The binder covered a patch of its target where a short, largely hydrophobic helix lies between loops bearing charged side chains and an exposed phenylalanine. The target was a Roadblock/LAMTOR2 domain-containing protein from a Candidatus Lokiarchaeota archaeon, and the binder was a nanobody, numbered here sequentially along its chain. All structures were predictions, and effects on binding were inferred by scoring their interfaces, with nothing measured.

Target sequence: MKDVINSTQICNFLDDVEHNFPNFVAAVISDSDGLPIGSKIPKGFQYQENILALEAITREKGFLENSNYIKVKVALNEDKSVRLLLLLNKPKNYLNGFKNLKRIVQRQMLF

Starting nanobody: EVQLVESGGGLVQTGDSLRLSCAASGSTSGIDLMAWFRQAPGKQRELVARVGRSGSADYADFAKVRFTISRDTAKQTVYLQMSSLRPEDTAVYYCAVVKSETLYWGQGTQVTVSS

Predicted structure:
């Protein structure tokens, strides 16, 4: 299972994440080395995929200094070898999004 | 705690090569990632290159051809070999390390490329 992850499945997962956050900006899935596995980033965004993948593997203080975004960092598997970084705009109408994110992460079998 | 000491910066001419070094000391077991960033005056700090525990490296687009990152695990040192330097490469170059999800920065070393 971990050896067979296709881009369509990753895309569908990220689309599901996006649909649960009206204030969604960007998301990156990263491995434990900080390499991107998949992403959903707007065109012309100020941060490239590689820096977002590095951000995903840090705790609270990371590479995105002085960012005005809410940063959500979630492990996608038990050994935390795959991580999601989610960037959200303020303001904060996202309580239902976090409940749904927990469900989406718990139910997925991709990682 | 991890302490980072950068060296190798200086004033060089367009077309020159320069090798930066960053030695990690202190509690250095379990370092997951070593990287180089740079910050030119008036610009944001930007990724140059990174190398993970597995030895895999990745580069910013501007660095892919002219720069090489490497890691000496025995010395816990990361290097940045810079070739064909241009005035646009003038910046303070910072070493960064991630250990146990904690980010550590070095003090920076100045690289100045004159025509």
């Amino acid at each position: 299972m971990k050896d067979v992850i296709n881009s369509t499945q990753i895309c569908n997962f990220l689309d599901d994440v996006e649909h649960n956050f009206p204030n969604f900006v960007a998301a990156v899935i990263s491995d434990s080395d900080g390499l991107p596995i998949g992403s959903k980033i707007p065109k012309g965004f100020q941060y490239q995929e590689n820096i977002l993948a590095l951000e995903a593997i840090t705790r609270e203080k990371g590479f995105l200094e002085n960012s005005n975004y809410i940063k959500v960092k979630v492990a996608l598997n038990e050994d935390k070898s795959v991580r999601l970084l989610l960037l959200l705009n303020k303001p904060k109408n996202y309580l239902n999004g976090f409940k749904n994110l927990k469900r989406i992460v718990q139910r997925q079998m991709l990682f | 705690e991890v302490q980072l000491v950068e060296s190798g910066g200086g004033l060089v001419q367009t077309g020159d090569s320069l090798r930066l070094s960053c030695a990690a000391s202190g509690s250095t077991s379990g370092i997951d990632l070593m990287a180089w960033f740079r910050q030119a005056p008036g610009k944001q700090r930007e990724l140059v290159a990174r190398v993970g525990r597995s030895g895999s490296a990745d580069y910013a687009d501007f660095a892919k051809v002219r720069f090489t990152i490497s890691r000496d695990t025995a010395k816990q040192t990361v290097y940045l070999q810079m070739s064909s330097l241009r005035p646009e490469d003038t910046a303070v170059y910072y070493c960064a390390v991630v250990k146990s999800e904690t980010l550590y920065w070095g003090q920076g070393t100045q690289v100045t490329v004159s025509s």

At the outset, the nanobody's L33, F37 and L47 rested on the helix at target N50, I51 and L54. Its CDR2 hydrogen-bonded to target D33, while CDR3 reached target R59, F63 and R83. Each trial altered the incumbent, the best design up to that point.

Trial 1 made V98Y in CDR3, which was far inferior by the score. The valine had packed against target F63, but with tyrosine no binding pose could be predicted reliably. The large ring may have been hard to accommodate.

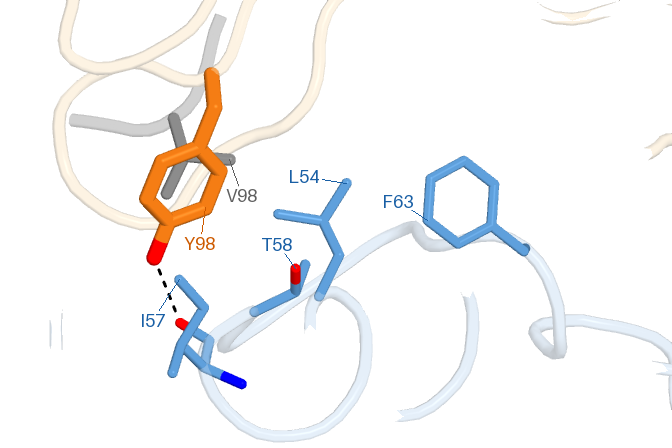
V98Y beside target L54, I57, T58 and F63, with the old side chain gray, the new one orange and target residues blue. In every panel, a dashed line is a polar contact in that particular model; the description keeps to bonds found in a majority of the models.

In trial 2, R53G in CDR2 left the score essentially level and was not adopted. Arginine and glycine alike only grazed target D33. A positive side chain near a negative one need not contribute much.

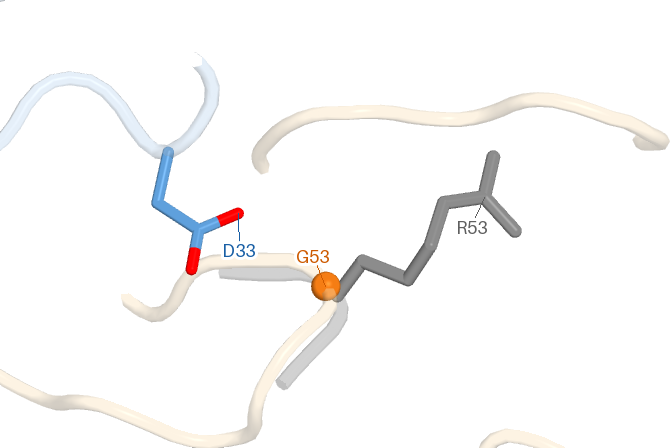
R53G near target D33.

Trial 3, L33V in CDR1, proved superior by the score and became the incumbent. Leucine had lain against target L54, whereas valine met target D33 and I57. The binder's V98 also gained contact with I57, suggesting that the shorter side chain let both loops settle against the helix.

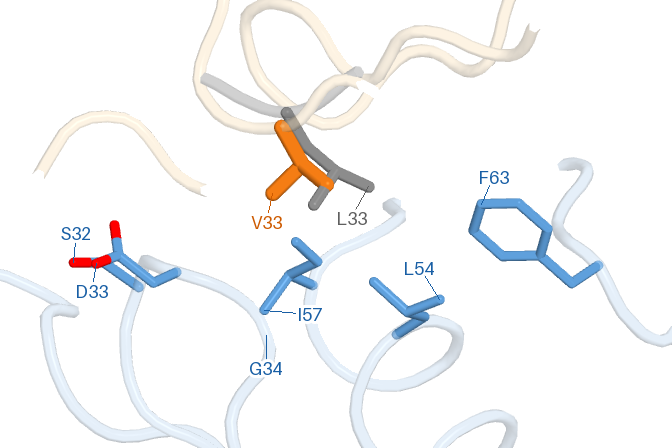
L33V with target S32, D33, G34, L54, I57 and F63.

Trial 4 applied V98Y to this new incumbent, and the result was far inferior. V98 now sat against target I57, T58 and F63, and tyrosine again left the pose uncertain. Shortening binder residue 33 had apparently not made room for a ring.

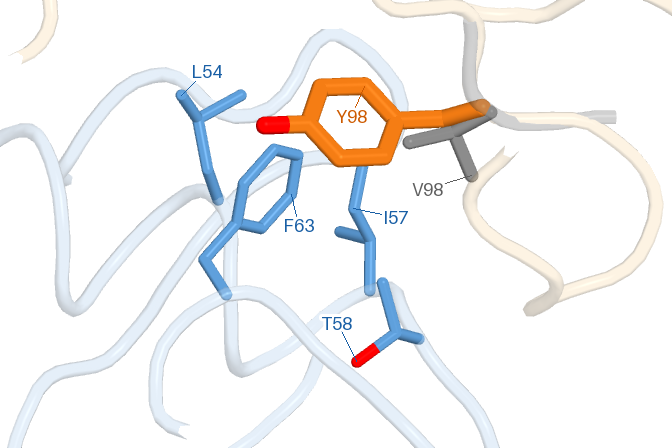
V98Y, laid onto the earlier design's pose, with target L54, I57, T58 and F63.

Trial 5 combined S54Y in CDR2 with S100Y in CDR3, an inferior pair by the score. The binder's S54 had hydrogen-bonded to target D33, but Y54 found no stable partner. Y100 made a backbone hydrogen bond to target R59, which serine had only brushed, and binder F37 gained target L54. The lost bond may have outweighed these gains, though neither substitution was tested alone.

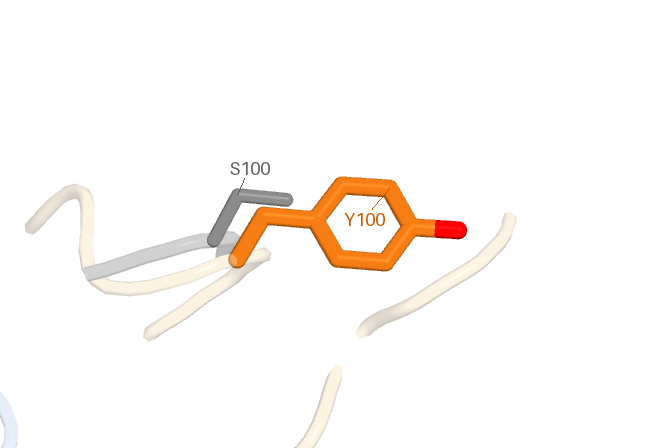
S100Y, with no target residue close enough to be drawn.

With S54T in trial 6, the score hardly moved, and the incumbent stayed. Threonine preserved the hydrogen bond to target D33. Both side chains hold a hydroxyl at the same distance from the backbone, which probably explains why they were interchangeable.

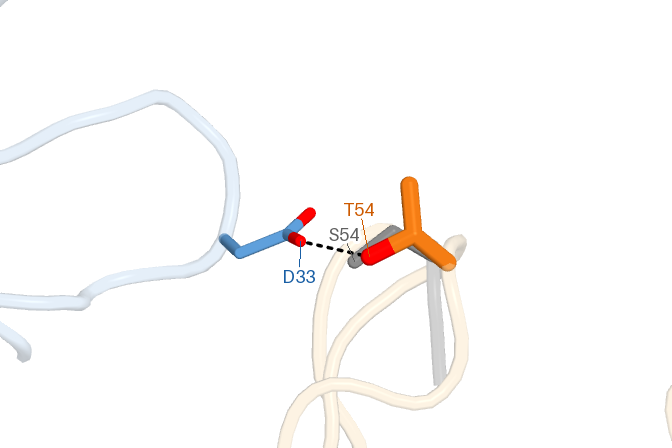
S54T beside target D33.

Trial 7 paired D58S in CDR2 with T102D in CDR3; the variant was superior by the score, and both were carried forward. Binder residue 58 remained at the fringe of target L35 and N50. At binder position 102, a glancing contact with target R59 became a salt bridge. That charge pairing is a plausible reason for the gain, but the two effects were not separated.

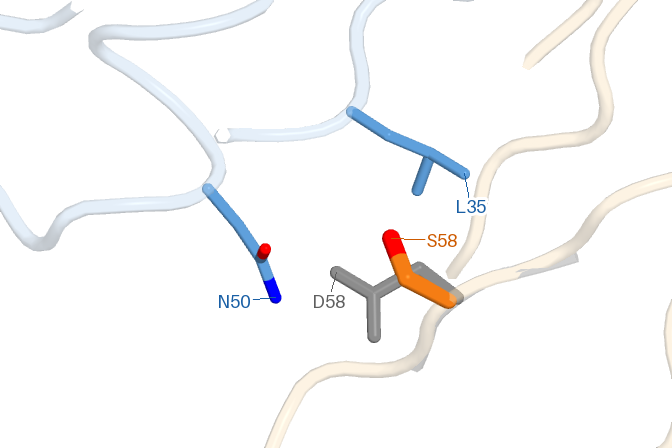
D58S near target L35 and N50.

G52S in CDR2, trial 8, came out inferior. Serine pressed against target D33, which glycine had scarcely reached. However, the hydrogen bonds to D33 from the binder's R53 backbone and S54 disappeared, as did binder V33's contact with target I57. Even a small side chain seemed to disturb this loop's fit.

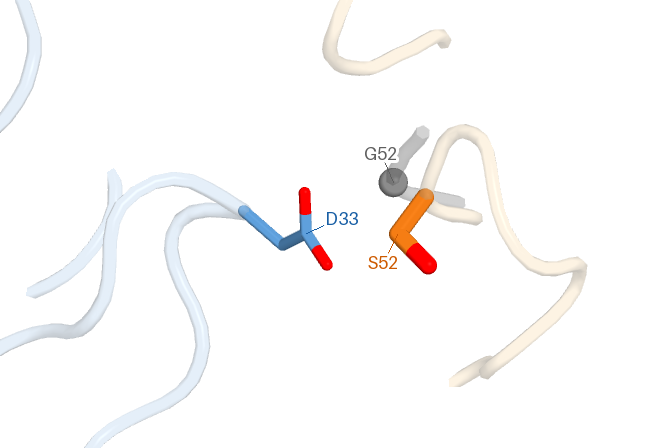
G52S next to target D33.

Trial 9 tested V98G, and by the score it was far inferior. Glycine removed the side chain that had packed against target I57, T58 and F63, and no dependable pose emerged. Taken with tyrosine, this suggested that the site needed filling, but only to a certain size.

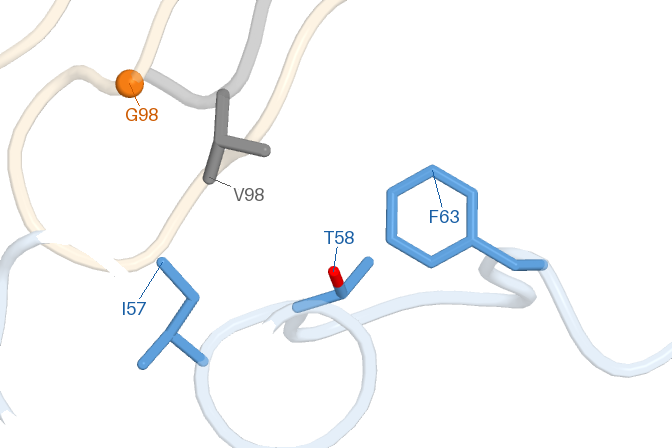
V98G with target I57, T58 and F63.

In trial 10, A96I at the base of CDR3 was far inferior to the incumbent. Isoleucine packed against target F63, which alanine had only skimmed, and binder L47 gained target I51, while binder V33 lost target I57. These modest changes do not explain so large a drop, although the added bulk may have strained the fit.

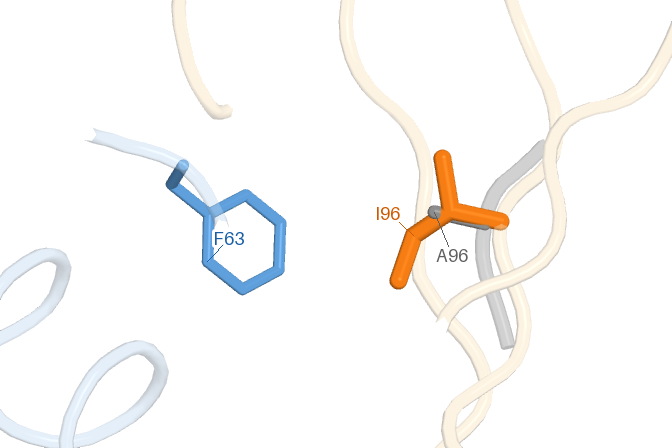
A96I beside target F63.

Trial 11 joined V33S in CDR1 to E101I in CDR3 and gave a far inferior score. The binder's V33 had packed against target D33 and I57. E101 had lain along target T58, R59 and R83, with salt bridges to both arginines and a backbone hydrogen bond to R59. With a nonpolar contact and a charge removed together, the pose became unreliable, and neither substitution could be blamed alone.

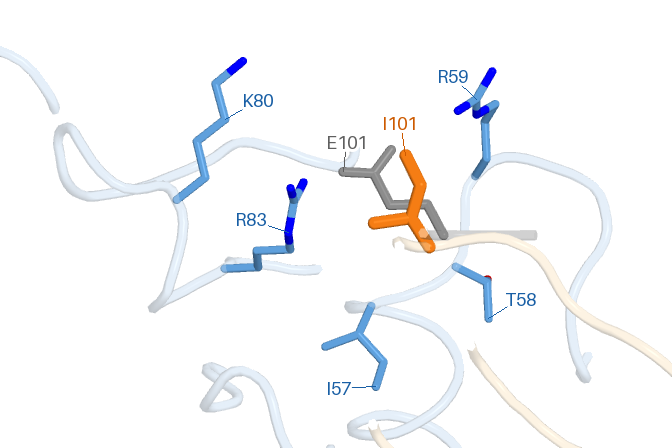
E101I with target I57, T58, R59, K80 and R83.

V33W, in trial 12, was far inferior by the score. Where valine had fitted against target D33 and I57, tryptophan yielded no trustworthy pose. Its double ring was presumably too large for the space.

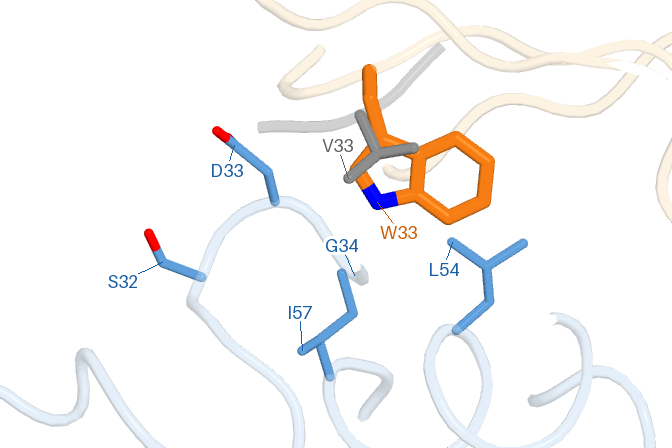
V33W among target S32, D33, G34, L54 and I57.

Trial 13 made V33I, which scored as inferior. Isoleucine kept both contacts, with target D33 and I57, but the binder's R53 lost its backbone hydrogen bond to D33, and V98 lost I57. One extra carbon apparently displaced the neighbors, consistent with valine's earlier advantage over leucine.

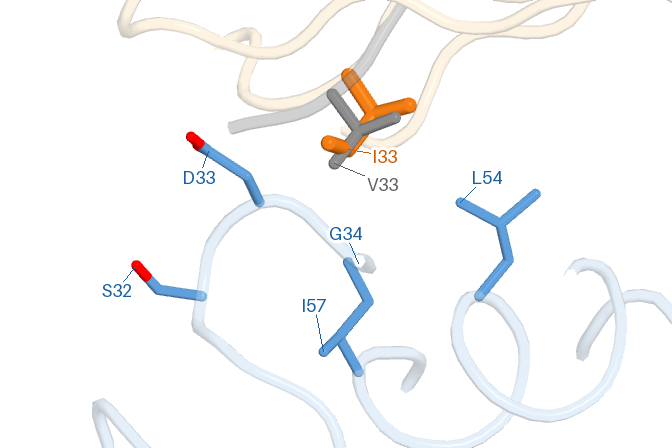
V33I among target S32, D33, G34, L54 and I57.

For V98Q in trial 14, the score was far inferior. Valine's packing against target I57, T58 and F63 gave way to an unresolved pose. A longer, flexible side chain ending in a polar amide probably suited this mostly nonpolar site poorly.

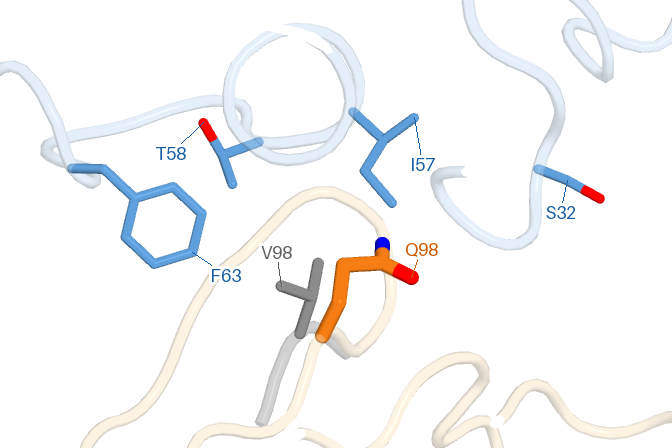
V98Q with target S32, I57, T58 and F63.

Trial 15 returned to V98Y, now alongside D58S and T102D, and it was inferior by the score. This time a pose was obtained, with tyrosine keeping target I57 and T58 but exchanging F63 for L54. Binder L103 gained a backbone hydrogen bond with target K61, while binder V33 lost target I57 and binder S56 lost its bond to target D33. The ring seemed to fit only at its neighbors' expense.

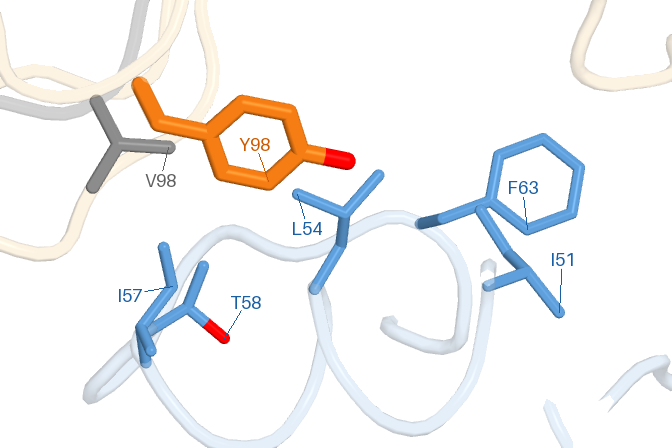
V98Y with target I51, L54, I57, T58 and F63.

Trial 16 introduced L103G in CDR3, which was superior by the score and took over as the incumbent. Leucine had packed against target G62 and F63; glycine instead formed a backbone-to-backbone hydrogen bond with target K61, and the pose shifted. In the framework, F37 traded target F63 for N50 and L54, and Q44 bonded to the backbone of target F45. Binder V33 lost target I57, and binder L47 lost target L54. Removing the side chain may have let the whole nanobody seat more favorably.

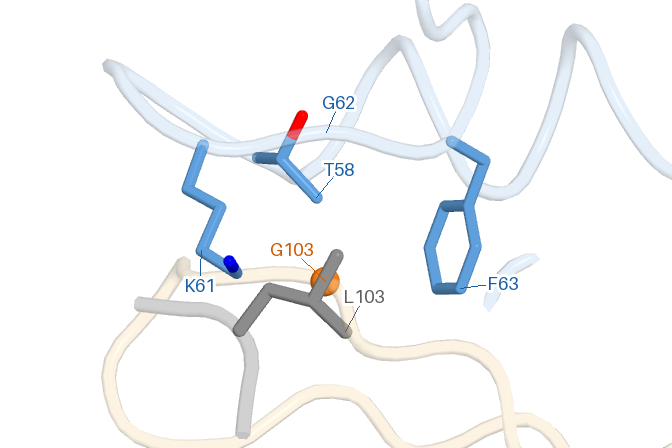
L103G with target T58, K61, G62 and F63.

D102E in trial 17 was about even with the incumbent and was not retained. In the shifted pose, the binder's D102 packed against target K61 and hydrogen-bonded to its backbone. Glutamate kept the packing and the negative charge without that bond, which therefore seemed to matter little.

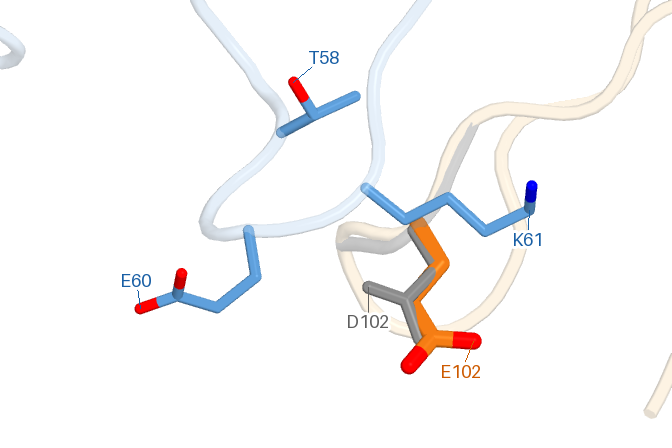
D102E near target T58, E60 and K61.

Trial 18 brought together R50M in CDR2 and E101L in CDR3, with an inferior score. Methionine replaced a hydrogen bond to the backbone of target D33 with packing against target G34, N50 and L54. Leucine retained the backbone bond to target R59 but could not form the salt bridges to R59 and R83. Elsewhere, binder V33, F37 and L47 gained nonpolar contacts, while F37 lost target N50 and binder Q44 lost target F45 and Q48. Added packing apparently failed to repay the polar losses, though each substitution's share is unknown.

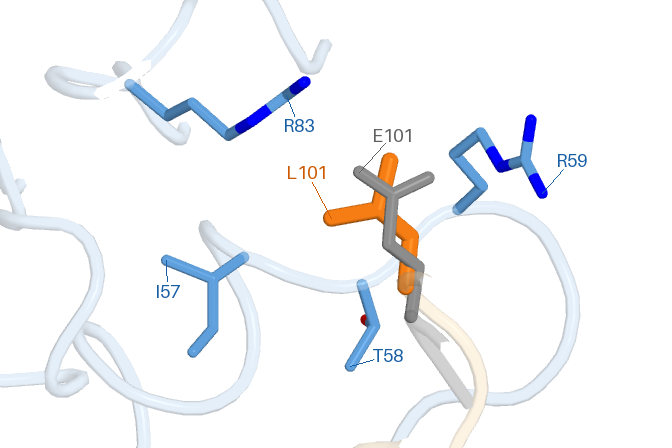
E101L with target I57, T58, R59 and R83.

In trial 19, A96W was far inferior by the score. Alanine now packed against target F63, whereas tryptophan reached target L54 and T58 instead. Binder V33, F37 and L47 regained older contacts, but F37 lost target N50 and I51, and binder Q44 lost its bond to target F45. As with isoleucine, bulk here seemed to unsettle the fit.

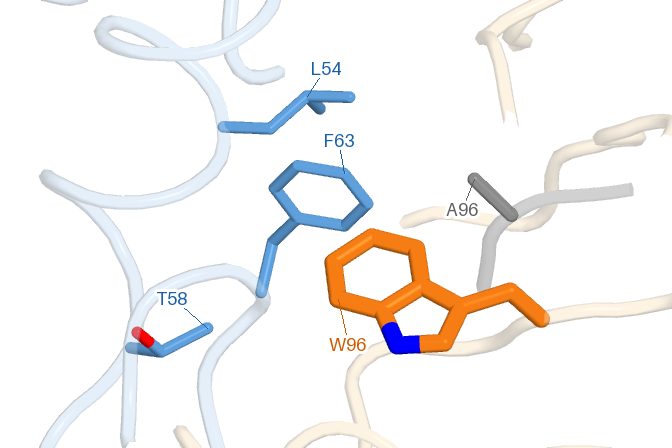
A96W with target L54, T58 and F63.

The best design overall was that of trial 16, carrying L33V, D58S, T102D and L103G. It was far superior to the start by the score, and its interface was predicted with confidence.

Final nanobody: EVQLVESGGGLVQTGDSLRLSCAASGSTSGIDVMAWFRQAPGKQRELVARVGRSGSASYADFAKVRFTISRDTAKQTVYLQMSSLRPEDTAVYYCAVVKSEDGYWGQGTQVTVSS

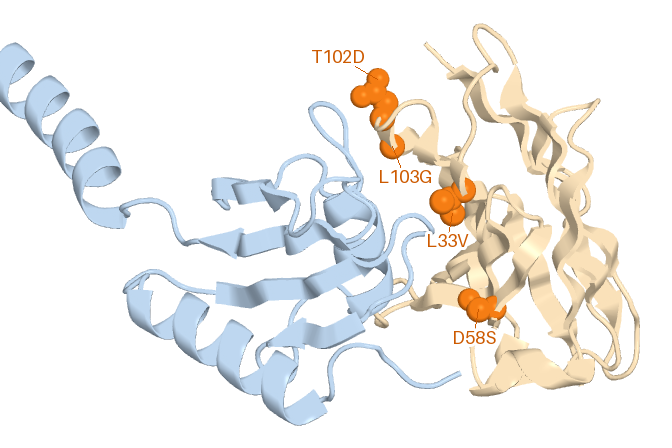
The whole final complex, with the target pale blue, the binder pale orange and side chains that differ from the start as orange spheres.

For this target, the predictions favor compact nonpolar side chains at the center of the interface: valine at binder position 98 against target I57 and F63, alanine at 96 beside F63, and valine at 33 next to target D33. In the framework, binder F37, R45, L47 and W105 covered the helix, with W105 also reaching target F63, although none was varied.

Around that center, the models favor polar partners. Binder E101 paired with target R59 and R83, either acidic residue served at binder position 102, and glycine at 103 lay with its backbone bonded to target K61. Near target D33, the better designs kept the binder's R50, G52 and a small hydroxyl side chain at 54. The changes to avoid, by these predictions, are enlarging binder residues 33, 52 or 96, making 98 bulky, polar or empty, and trading the charged pair at 50 and 101 for hydrophobic residues.